# Designing a minibinder against ribosomal protein bS16

The target was bS16, a protein of the small ribosomal subunit, from a bacterium of the PVC group. The binder was a 91-residue helical minibinder.

Target sequence: MALKIRLRQQGRRNHVVYRLVLADVESPRDGKYIELLGWYDPHSSINYQLKSERIFYWLERGAQLSSKAEALVKQGAPGVYSALLSKQEARKLVVRKKRRAYRQRRSTQREEAAKDATK

Starting binder sequence: SFPEDAIAAEKAKLEGMDPDAQVDNFFPFYRYMAQMLANAGDTAGLKEFQDLFAEVAEEYFKKWDAVKGGEAKDEGDMSDEEFEAQLASNQ

A model of the two together, with the target as the first chain:
Amino acid sequence: MALKIRLRQQGRRNHVVYRLVLADVESPRDGKYIELLGWYDPHSSINYQLKSERIFYWLERGAQLSSKAEALVKQGAPGVYSALLSKQEARKLVVRKKRRAYRQRRSTQREEAAKDATK
Amino acid sequence: SFPEDAIAAEKAKLEGMDPDAQVDNFFPFYRYMAQMLANAGDTAGLKEFQDLFAEVAEEYFKKWDAVKGGEAKDEGDMSDEEFEAQLASNQ
């Protein structure tokens, strides 16, 4: 199941409200979604509320962000966005360490085999 | 607390209205209350109000979805560029 954080628009001109939602990428257009993650009201001076911990939870688990949802999260929950980037960098370092360790084991095994063959 | 009383009063006022009317009235209520608390410098009251509002707004969204969910627009009417420009200008 591919999950995406995206916006749902409700209302008409001058009364538009957006919902930030977690949905299946193949979700039908009938407005169904798995979880409400926040809202954005362009007519308010204090114009969004985001469920930061829920957004981070799903992003950490590989949910996609639509372009609009990404813009909203970067502005309204910058700590969540920064924490996600920091975790992604940490994961990259772990992968590099595992690949280096693997290469070292293969190199050591080849050296041992070469020594045995000279005997 | 004042935020609790204000939300309870607004919910009572909206009782019995159809789902569109409930959402259409609950967000202007948010705009007024949030601005008033911010202007007063009442940071704690504003935080409490926003937390309570979020729970009640979710209730109204669920009611709206049960009746009118098919009318929601995926990603809205704006292009990505127009949406980002609106978002930046509303700071």
């Amino acid at each position: 199941m591919a999950l995406k954080i995206r916006l749902r628009q409700q209302g008409r001109r001058n009364h538009v409200v957006y919902r930030l939602v977690l949905a299946d990428v193949e979700s039908p257009r009938d407005g169904k979604y798995i979880e409400l993650l926040g809202w954005y009201d362009p007519h308010s001076s204090i114009n969004y509320q985001l469920k930061s911990e829920r957004i981070f939870y799903w992003l950490e688990r590989g949910a996609q962000l639509s372009s609009k949802a990404e813009a909203l999260v970067k502005q309204g929950a910058p700590g969540v966005y920064s924490a996600l980037l920091s975790k992604q960098e940490a994961r990259k370092l772990v992968v590099r360490k595992k690949r280096r360790a693997y290469r070292q084991r293969r190199s050591t095994q080849r050296e041992e085999a070469a020594k045995d063959a000279t005997k | 607390s004042f935020p609790e009383d204000a939300i309870a009063a607004e919910k009572a006022k909206l009782e019995g209205m159809d789902p569109d009317a409930q959402v259409d009235n609950f967000f202007p209520f948010y705009r007024y209350m949030a601005q008033m608390l911010a202007n007063a410098g009442d940071t704690a009251g504003l935080k409490e109000f926003q937390d309570l509002f979020a729970e009640v707004a979710e209730e109204y969204f669920k009611k709206w979805d049960a009746v009118k969910g098919g009318e929601a627009k995926d990603e809205g009417d704006m292009s990505d560029e127009e949406f980002e420009a609106q978002l930046a200008s509303n700071q």

The site spanned a sheet and a neighbouring helix of the target. Binder helices 2 and 3 lay across target V17, R19, L36 and W39. A binder loop ran along target R6 to Q9, and binder helix 4 covered target Y18, Y40 and the helix from S67 to Q75.

All structures and binding changes described here were computed, not measured in the lab. Each round made replacements in the binder and compared the result with the reference, the best design up to that point.

## Round 1: V23->S and L87->Y

With V23->S and L87->Y, the binder's predicted hold on the target loosened. S23, in helix 2, gained a hydrogen bond to target Q10, which valine had only grazed. In helix 4, L87 had rested against target Y40, A71, L72 and Q75. Tyrosine kept most of these neighbours and bonded to the A71 backbone, but may have been too bulky or polar there. Neither replacement was kept.

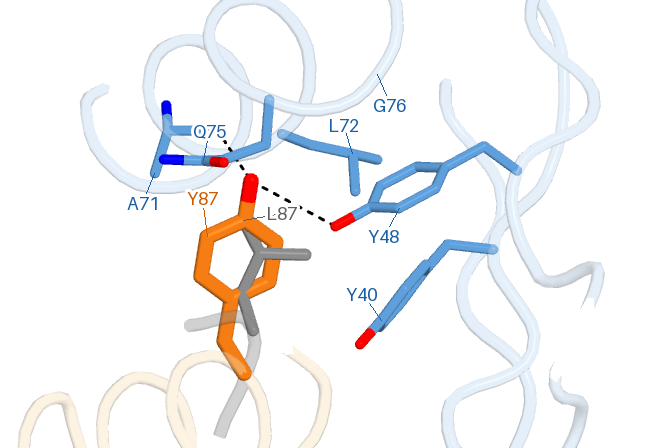
L87->Y among target Y40, A71, L72 and Q75, with the old side chain gray, the new one orange and target residues blue. The close-ups each come from a single predicted structure, whose polar contacts are dashed; some don't hold up in repeat predictions, and the text doesn't count them.

## Round 2: F61->T and L87->F

F61->T with L87->F appeared highly detrimental to predicted binding. The variant could not be placed reliably on the target, so its contacts were unknown. Threonine removed a helix 3 ring that had lain against target Q10 and R19, while phenylalanine put a rigid ring in the leucine's place. Either could have been responsible.

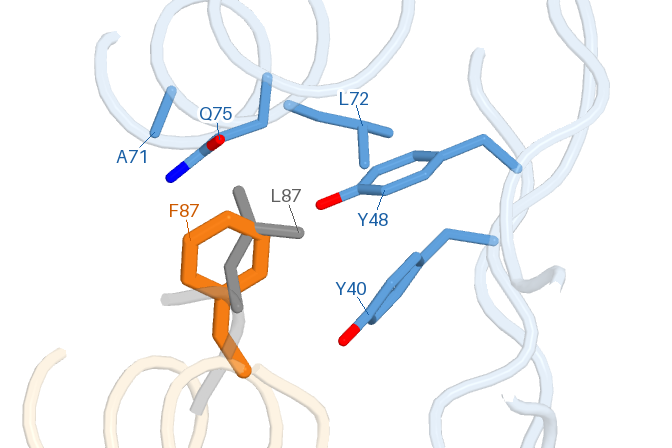
L87->F with target Y40, A71, L72 and Q75.

## Round 3: S1->N and F27->M

The predicted outcome for S1->N and F27->M, relative to the reference, was a wash. Position 1 made no lasting contact as either residue. M27, in helix 2, covered target V17, W39 and D41 just as phenylalanine had, suggesting that a flexible hydrophobic chain could stand in for this ring. The reference stayed.

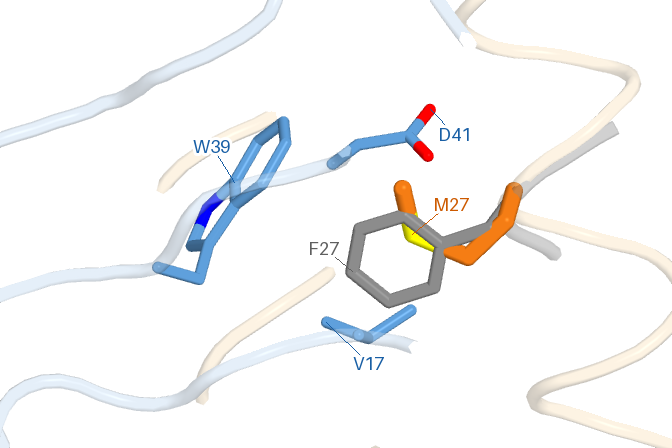
F27->M against target V17, W39 and D41.

## Round 4: K73->I and E75->M

With K73->I and E75->M, predicted binding came out about equal to the reference. In the binder loop, K73 had paired its backbone with target Q9, and E75 had hydrogen-bonded to target L7, S66 and K68. Those bonds disappeared: I73 only brushed target D30, and M75 settled against target Q9 through R12. The new packing may have offset the lost bonds. The pair was not adopted.

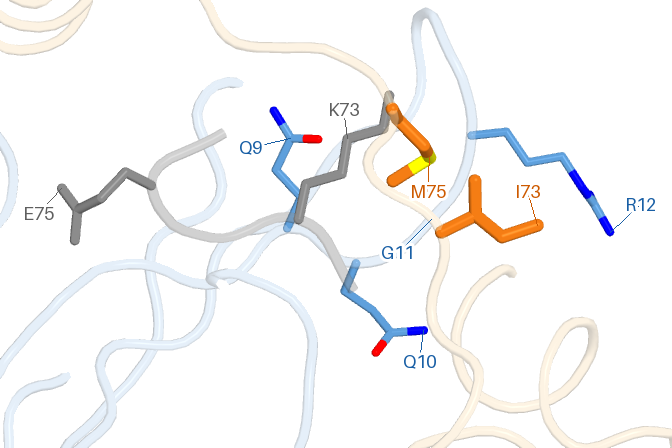
K73->I and E75->M near target Q9 to R12, with the old binder laid onto the new pose.

## Round 5: V23->I and F83->W

In this binder, V23->I and F83->W did not alter predicted binding. I23 made only glancing contact with target Q10 and V17. W83, in helix 4, sat where phenylalanine had, against target L7, Y18, Y40 and K68, and added a hydrogen bond to the K68 backbone. The patch seemed to accept a larger aromatic without rewarding it, and the reference stood.

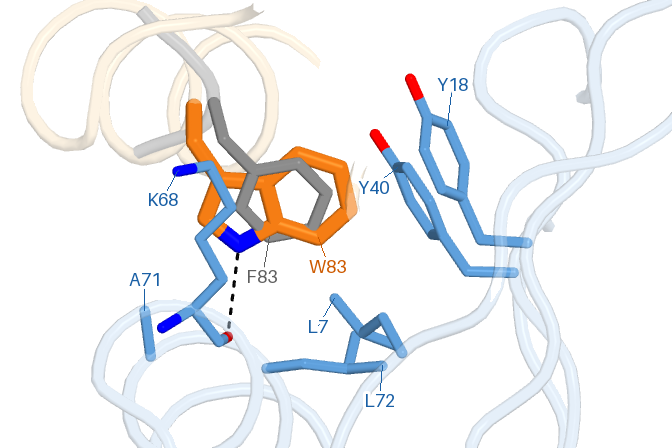
F83->W among target L7, Y18, Y40 and K68.

## Round 6: D80->L

Once the binder acquired D80->L, the complex was predicted to be about as stable as before. D80, in helix 4, had touched target S67 and formed a salt bridge with target K68. Leucine lay against both, apparently an even trade of charge pairing for nonpolar contact. It was not carried forward from this round.

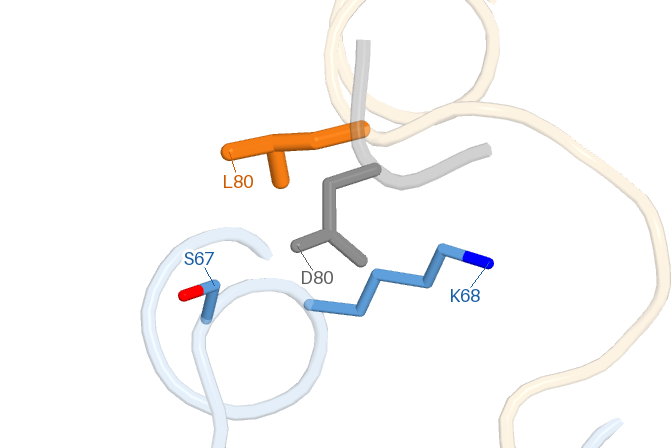
D80->L beside target S67 and K68.

## Round 7: F61->M and L87->V

With F61->M and L87->V, the modelled grip on the target weakened. M61 kept target R19 and touched W39, but lost Q10. The shorter V87 still met target Y40 and Q75 but no longer reached A71 or L72. Thinner packing at either position could explain the loss, and both were dropped.

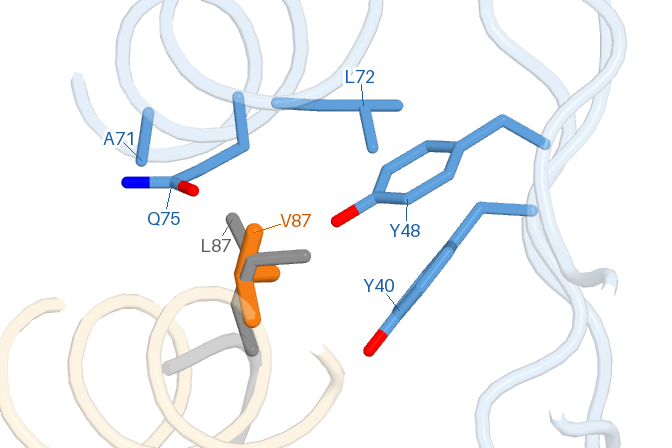
L87->V with target Y40, A71, L72 and Q75.

## Round 8: D65->S and D77->E

D65->S with D77->E appeared detrimental to predicted binding. D65, in helix 3, had formed a salt bridge with target R19 and a hydrogen bond to target Y33; neutral serine kept only a hydrogen bond to R19. In the loop, E77 retained the backbone bond to target Q9 but lost aspartate's side-chain bond. Both losses plausibly mattered, and the reference was unchanged.

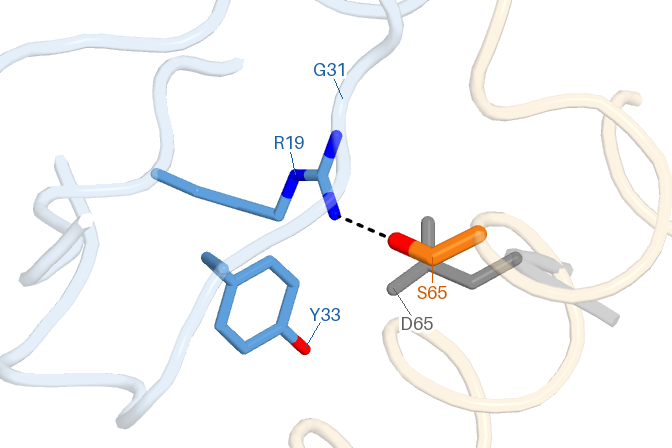
D65->S near target R19 and Y33.

## Round 9: G70->D and Q86->R

The computed binding outcome for G70->D and Q86->R was a gain over the reference. Position 70, in helix 3, scarcely met target D30 before or after. In helix 4, R86 preserved glutamine's contact with target P42 and added a hydrogen bond to its backbone, a natural role for a long donor side chain. Binder D65 also picked up a salt bridge with target R8. The arginine was the more visible explanation, though it was not tested alone. Both replacements entered the reference.

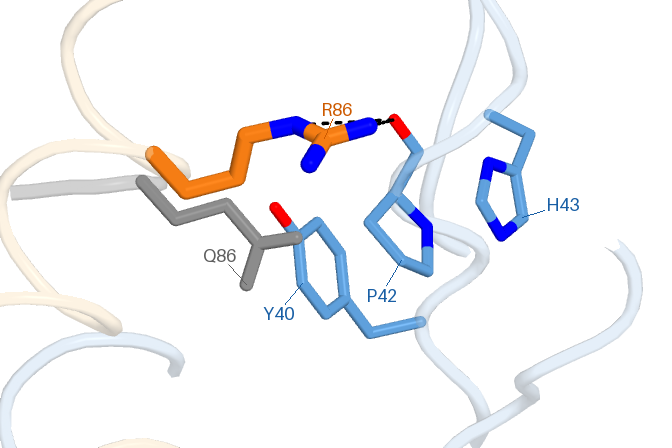
Q86->R beside target Y40, P42 and H43.

## Round 10: F27->L and F83->A

With F27->L and F83->A, predicted binding came out far weaker than for the reference, and no dependable pose emerged. F27 had covered target V17 and W39, while F83 had filled the space among target L7, Y18, Y40 and K68. Alanine would leave that space largely empty, making it the likelier culprit, but the leucine could not be cleared. Both were discarded.

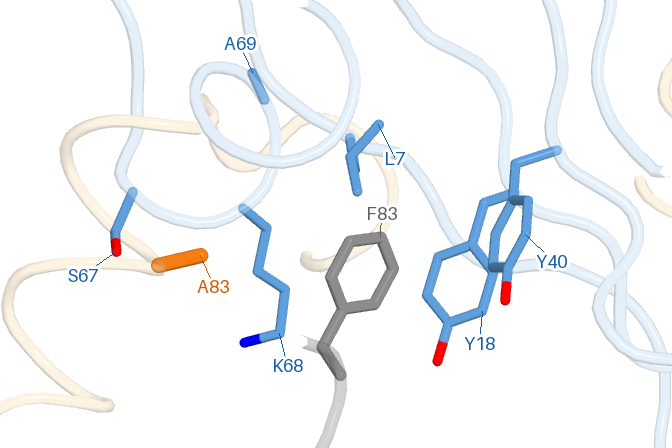
F83->A among target L7, Y18, Y40 and K68, with the variant laid onto the earlier design's pose.

## Round 11: P3->I and D80->L

In this binder, P3->I and D80->L left predicted binding essentially unchanged. Position 3, in helix 1, had no persistent target contact either way. L80 again packed against target S67 and K68, in place of aspartate's hydrogen bond and salt bridge. The reference was retained.

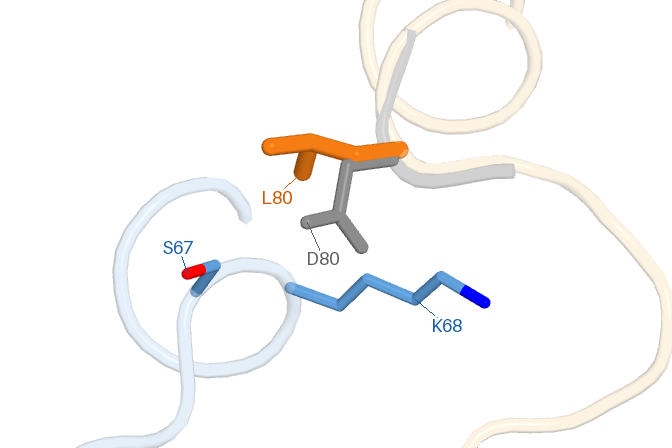
D80->L with target S67 and K68.

## Round 12: F61->M

When the binder took on F61->M, the complex was predicted to be less stable. In the current reference, F61 spanned target Q10, V17, R19, L36 and W39, whereas methionine lost Q10 and V17. This lone replacement suggested that a broad, flat ring was needed to bridge the sheet, in line with the losses in rounds 2 and 7. F61 stayed.

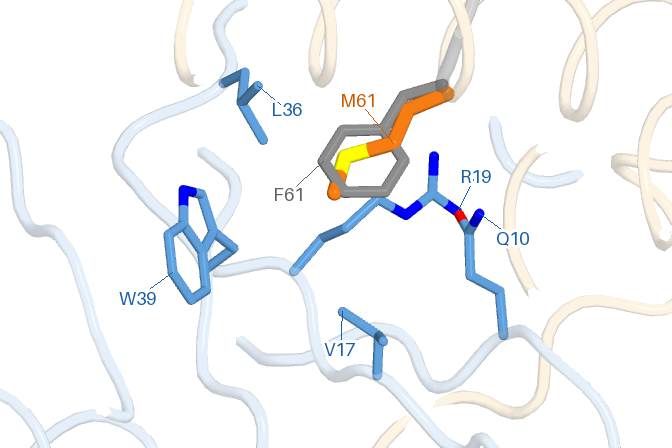
F61->M over target Q10, V17, R19, L36 and W39.

## Round 13: E75->D and D80->E

With E75->D and D80->E, the binder's computed hold slackened. D75 kept the loop's hydrogen bonds but no longer packed against target L7. E80 still bonded to target S67 and touched K68, but without the salt bridge. Both charges were conserved, so side-chain length probably mattered at one or both positions. Neither was kept.

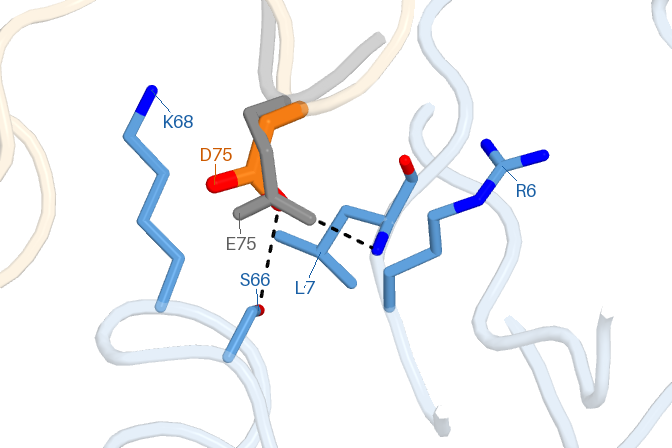
E75->D near target R6, L7, S66 and K68.

## Round 14: D80->L

D80->L on its own appeared beneficial to predicted binding. Leucine once more exchanged polar bonds for packing against target S67 and K68, whose long aliphatic stem can suit a nonpolar neighbour. Elsewhere, binder M78 came to rest on target P42 and binder A72 on target R8. The local contacts matched those in rounds 6 and 11, so they did not explain the different result; the benefit may have depended on the rest of the sequence. L80 joined the reference.

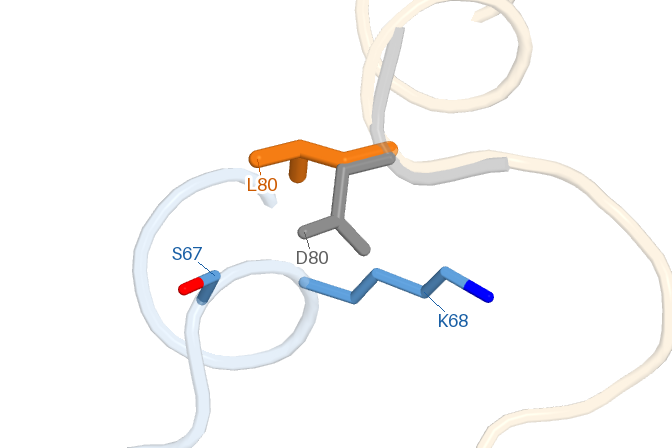
D80->L against target S67 and K68.

## Round 15: E10->M and V23->T

Against the reference, the predicted outcome for E10->M and V23->T was a gain. Position 10, in helix 1, formed no steady contact before or after. T23 kept valine's packing on target V17 and added a hydrogen bond to target Q10. Threonine offers both a methyl and a hydroxyl, which may have suited this mixed surface, although an indirect effect of M10 remained possible. Both were carried forward.

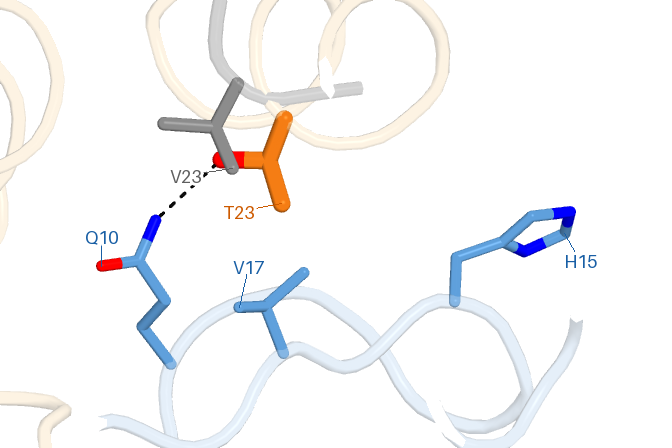
V23->T beside target Q10, H15 and V17.

## Round 16: A54->T and R86->M

With A54->T and R86->M, modelled binding came out far weaker than for the reference. A54, in helix 3, had only skimmed target Q49; threonine bonded to it and to target W39. M86 lay against target Y18, Y40 and P42 but gave up the bond to the P42 backbone. The pose shifted, and helix 2 contacts rearranged. Crowding at 54 or the missing donor at 86 may have outweighed the new contacts. The pair was dropped.

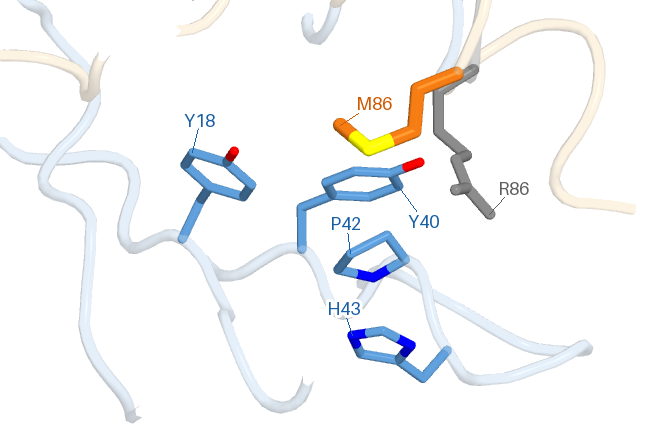
R86->M near target Y18, Y40 and P42.

## Round 17: D20->N and L80->I

In this binder, D20->N and L80->I reduced predicted binding. D20, in helix 2, had sat against target R12, while neutral asparagine held no stable contact. The nearby bond from binder T23 to target Q10 also vanished. I80 touched target S67 and K68 as leucine had. The contacts pointed toward the lost acid, but isoleucine's poorer fit in helices could also have contributed. The reference stood.

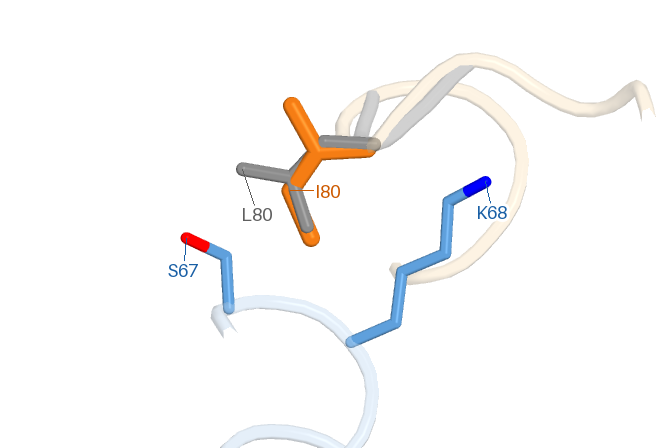
L80->I beside target S67 and K68.

## Round 18: Y30->K and R31->Y

After Y30->K and R31->Y, the complex was expected to be less stable. In helix 2, Y30 had covered target W39 and Q49, but lysine reached only W39. R31 had hydrogen-bonded to target S45 and N47, whereas tyrosine merely leaned on S45. The binder thus seemed to lose purchase on this stretch of the target, and neither replacement was kept.

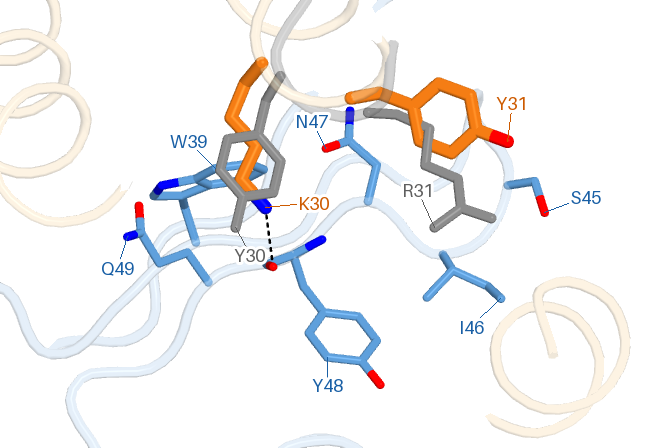
Y30->K and R31->Y near target W39, S45, N47 and Q49.

## The final design

The best design came from round 15 and carried E10->M, V23->T, G70->D, D80->L and Q86->R. It was predicted to bind far better than the starting binder, with a confidently modelled interface.

Final binder sequence: SFPEDAIAAMKAKLEGMDPDAQTDNFFPFYRYMAQMLANAGDTAGLKEFQDLFAEVAEEYFKKWDAVKGDEAKDEGDMSLEEFEARLASNQ

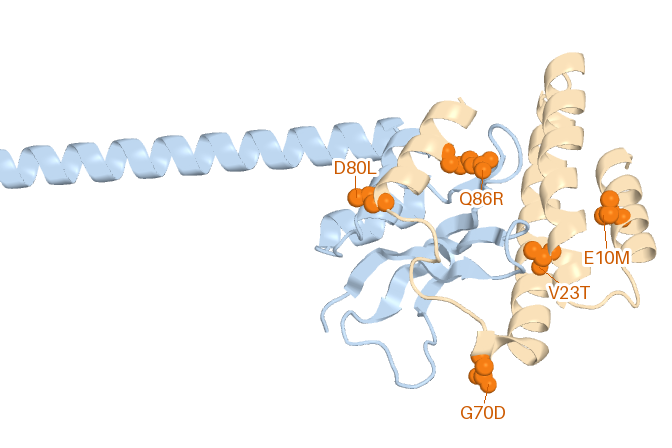
The whole final complex, with the target pale blue, the binder pale orange and the side chains that differ from the start as orange spheres.

## What this target wanted from a binder

The predictions favored hydrophobic coverage of two patches. On the sheet around target V17 and W39, binder position 61 preferred phenylalanine to methionine, while 27 tolerated either. Around target Y40, they favored a large aromatic at binder 83 and leucine at 87. Leucine at binder 80, against target K68, was neutral or helpful depending on the background.

Around these patches, the better designs had threonine at binder 23 for target Q10 and V17, tyrosine at 30 for target W39 and Q49, and arginines at 31 and 86 to bond with the target backbone. Acids at binder 20 and 65 faced target arginines. The binder loop tolerated one substantial rearrangement without a predicted gain.

The predictions argued against shrinking binder F61 or F83, resizing L87, enlarging A54, or removing those acids and arginines. Apart from position 61, these warnings rested on paired replacements, so individual blame remained uncertain. An added hydrogen bond alone did not reliably signal better predicted binding.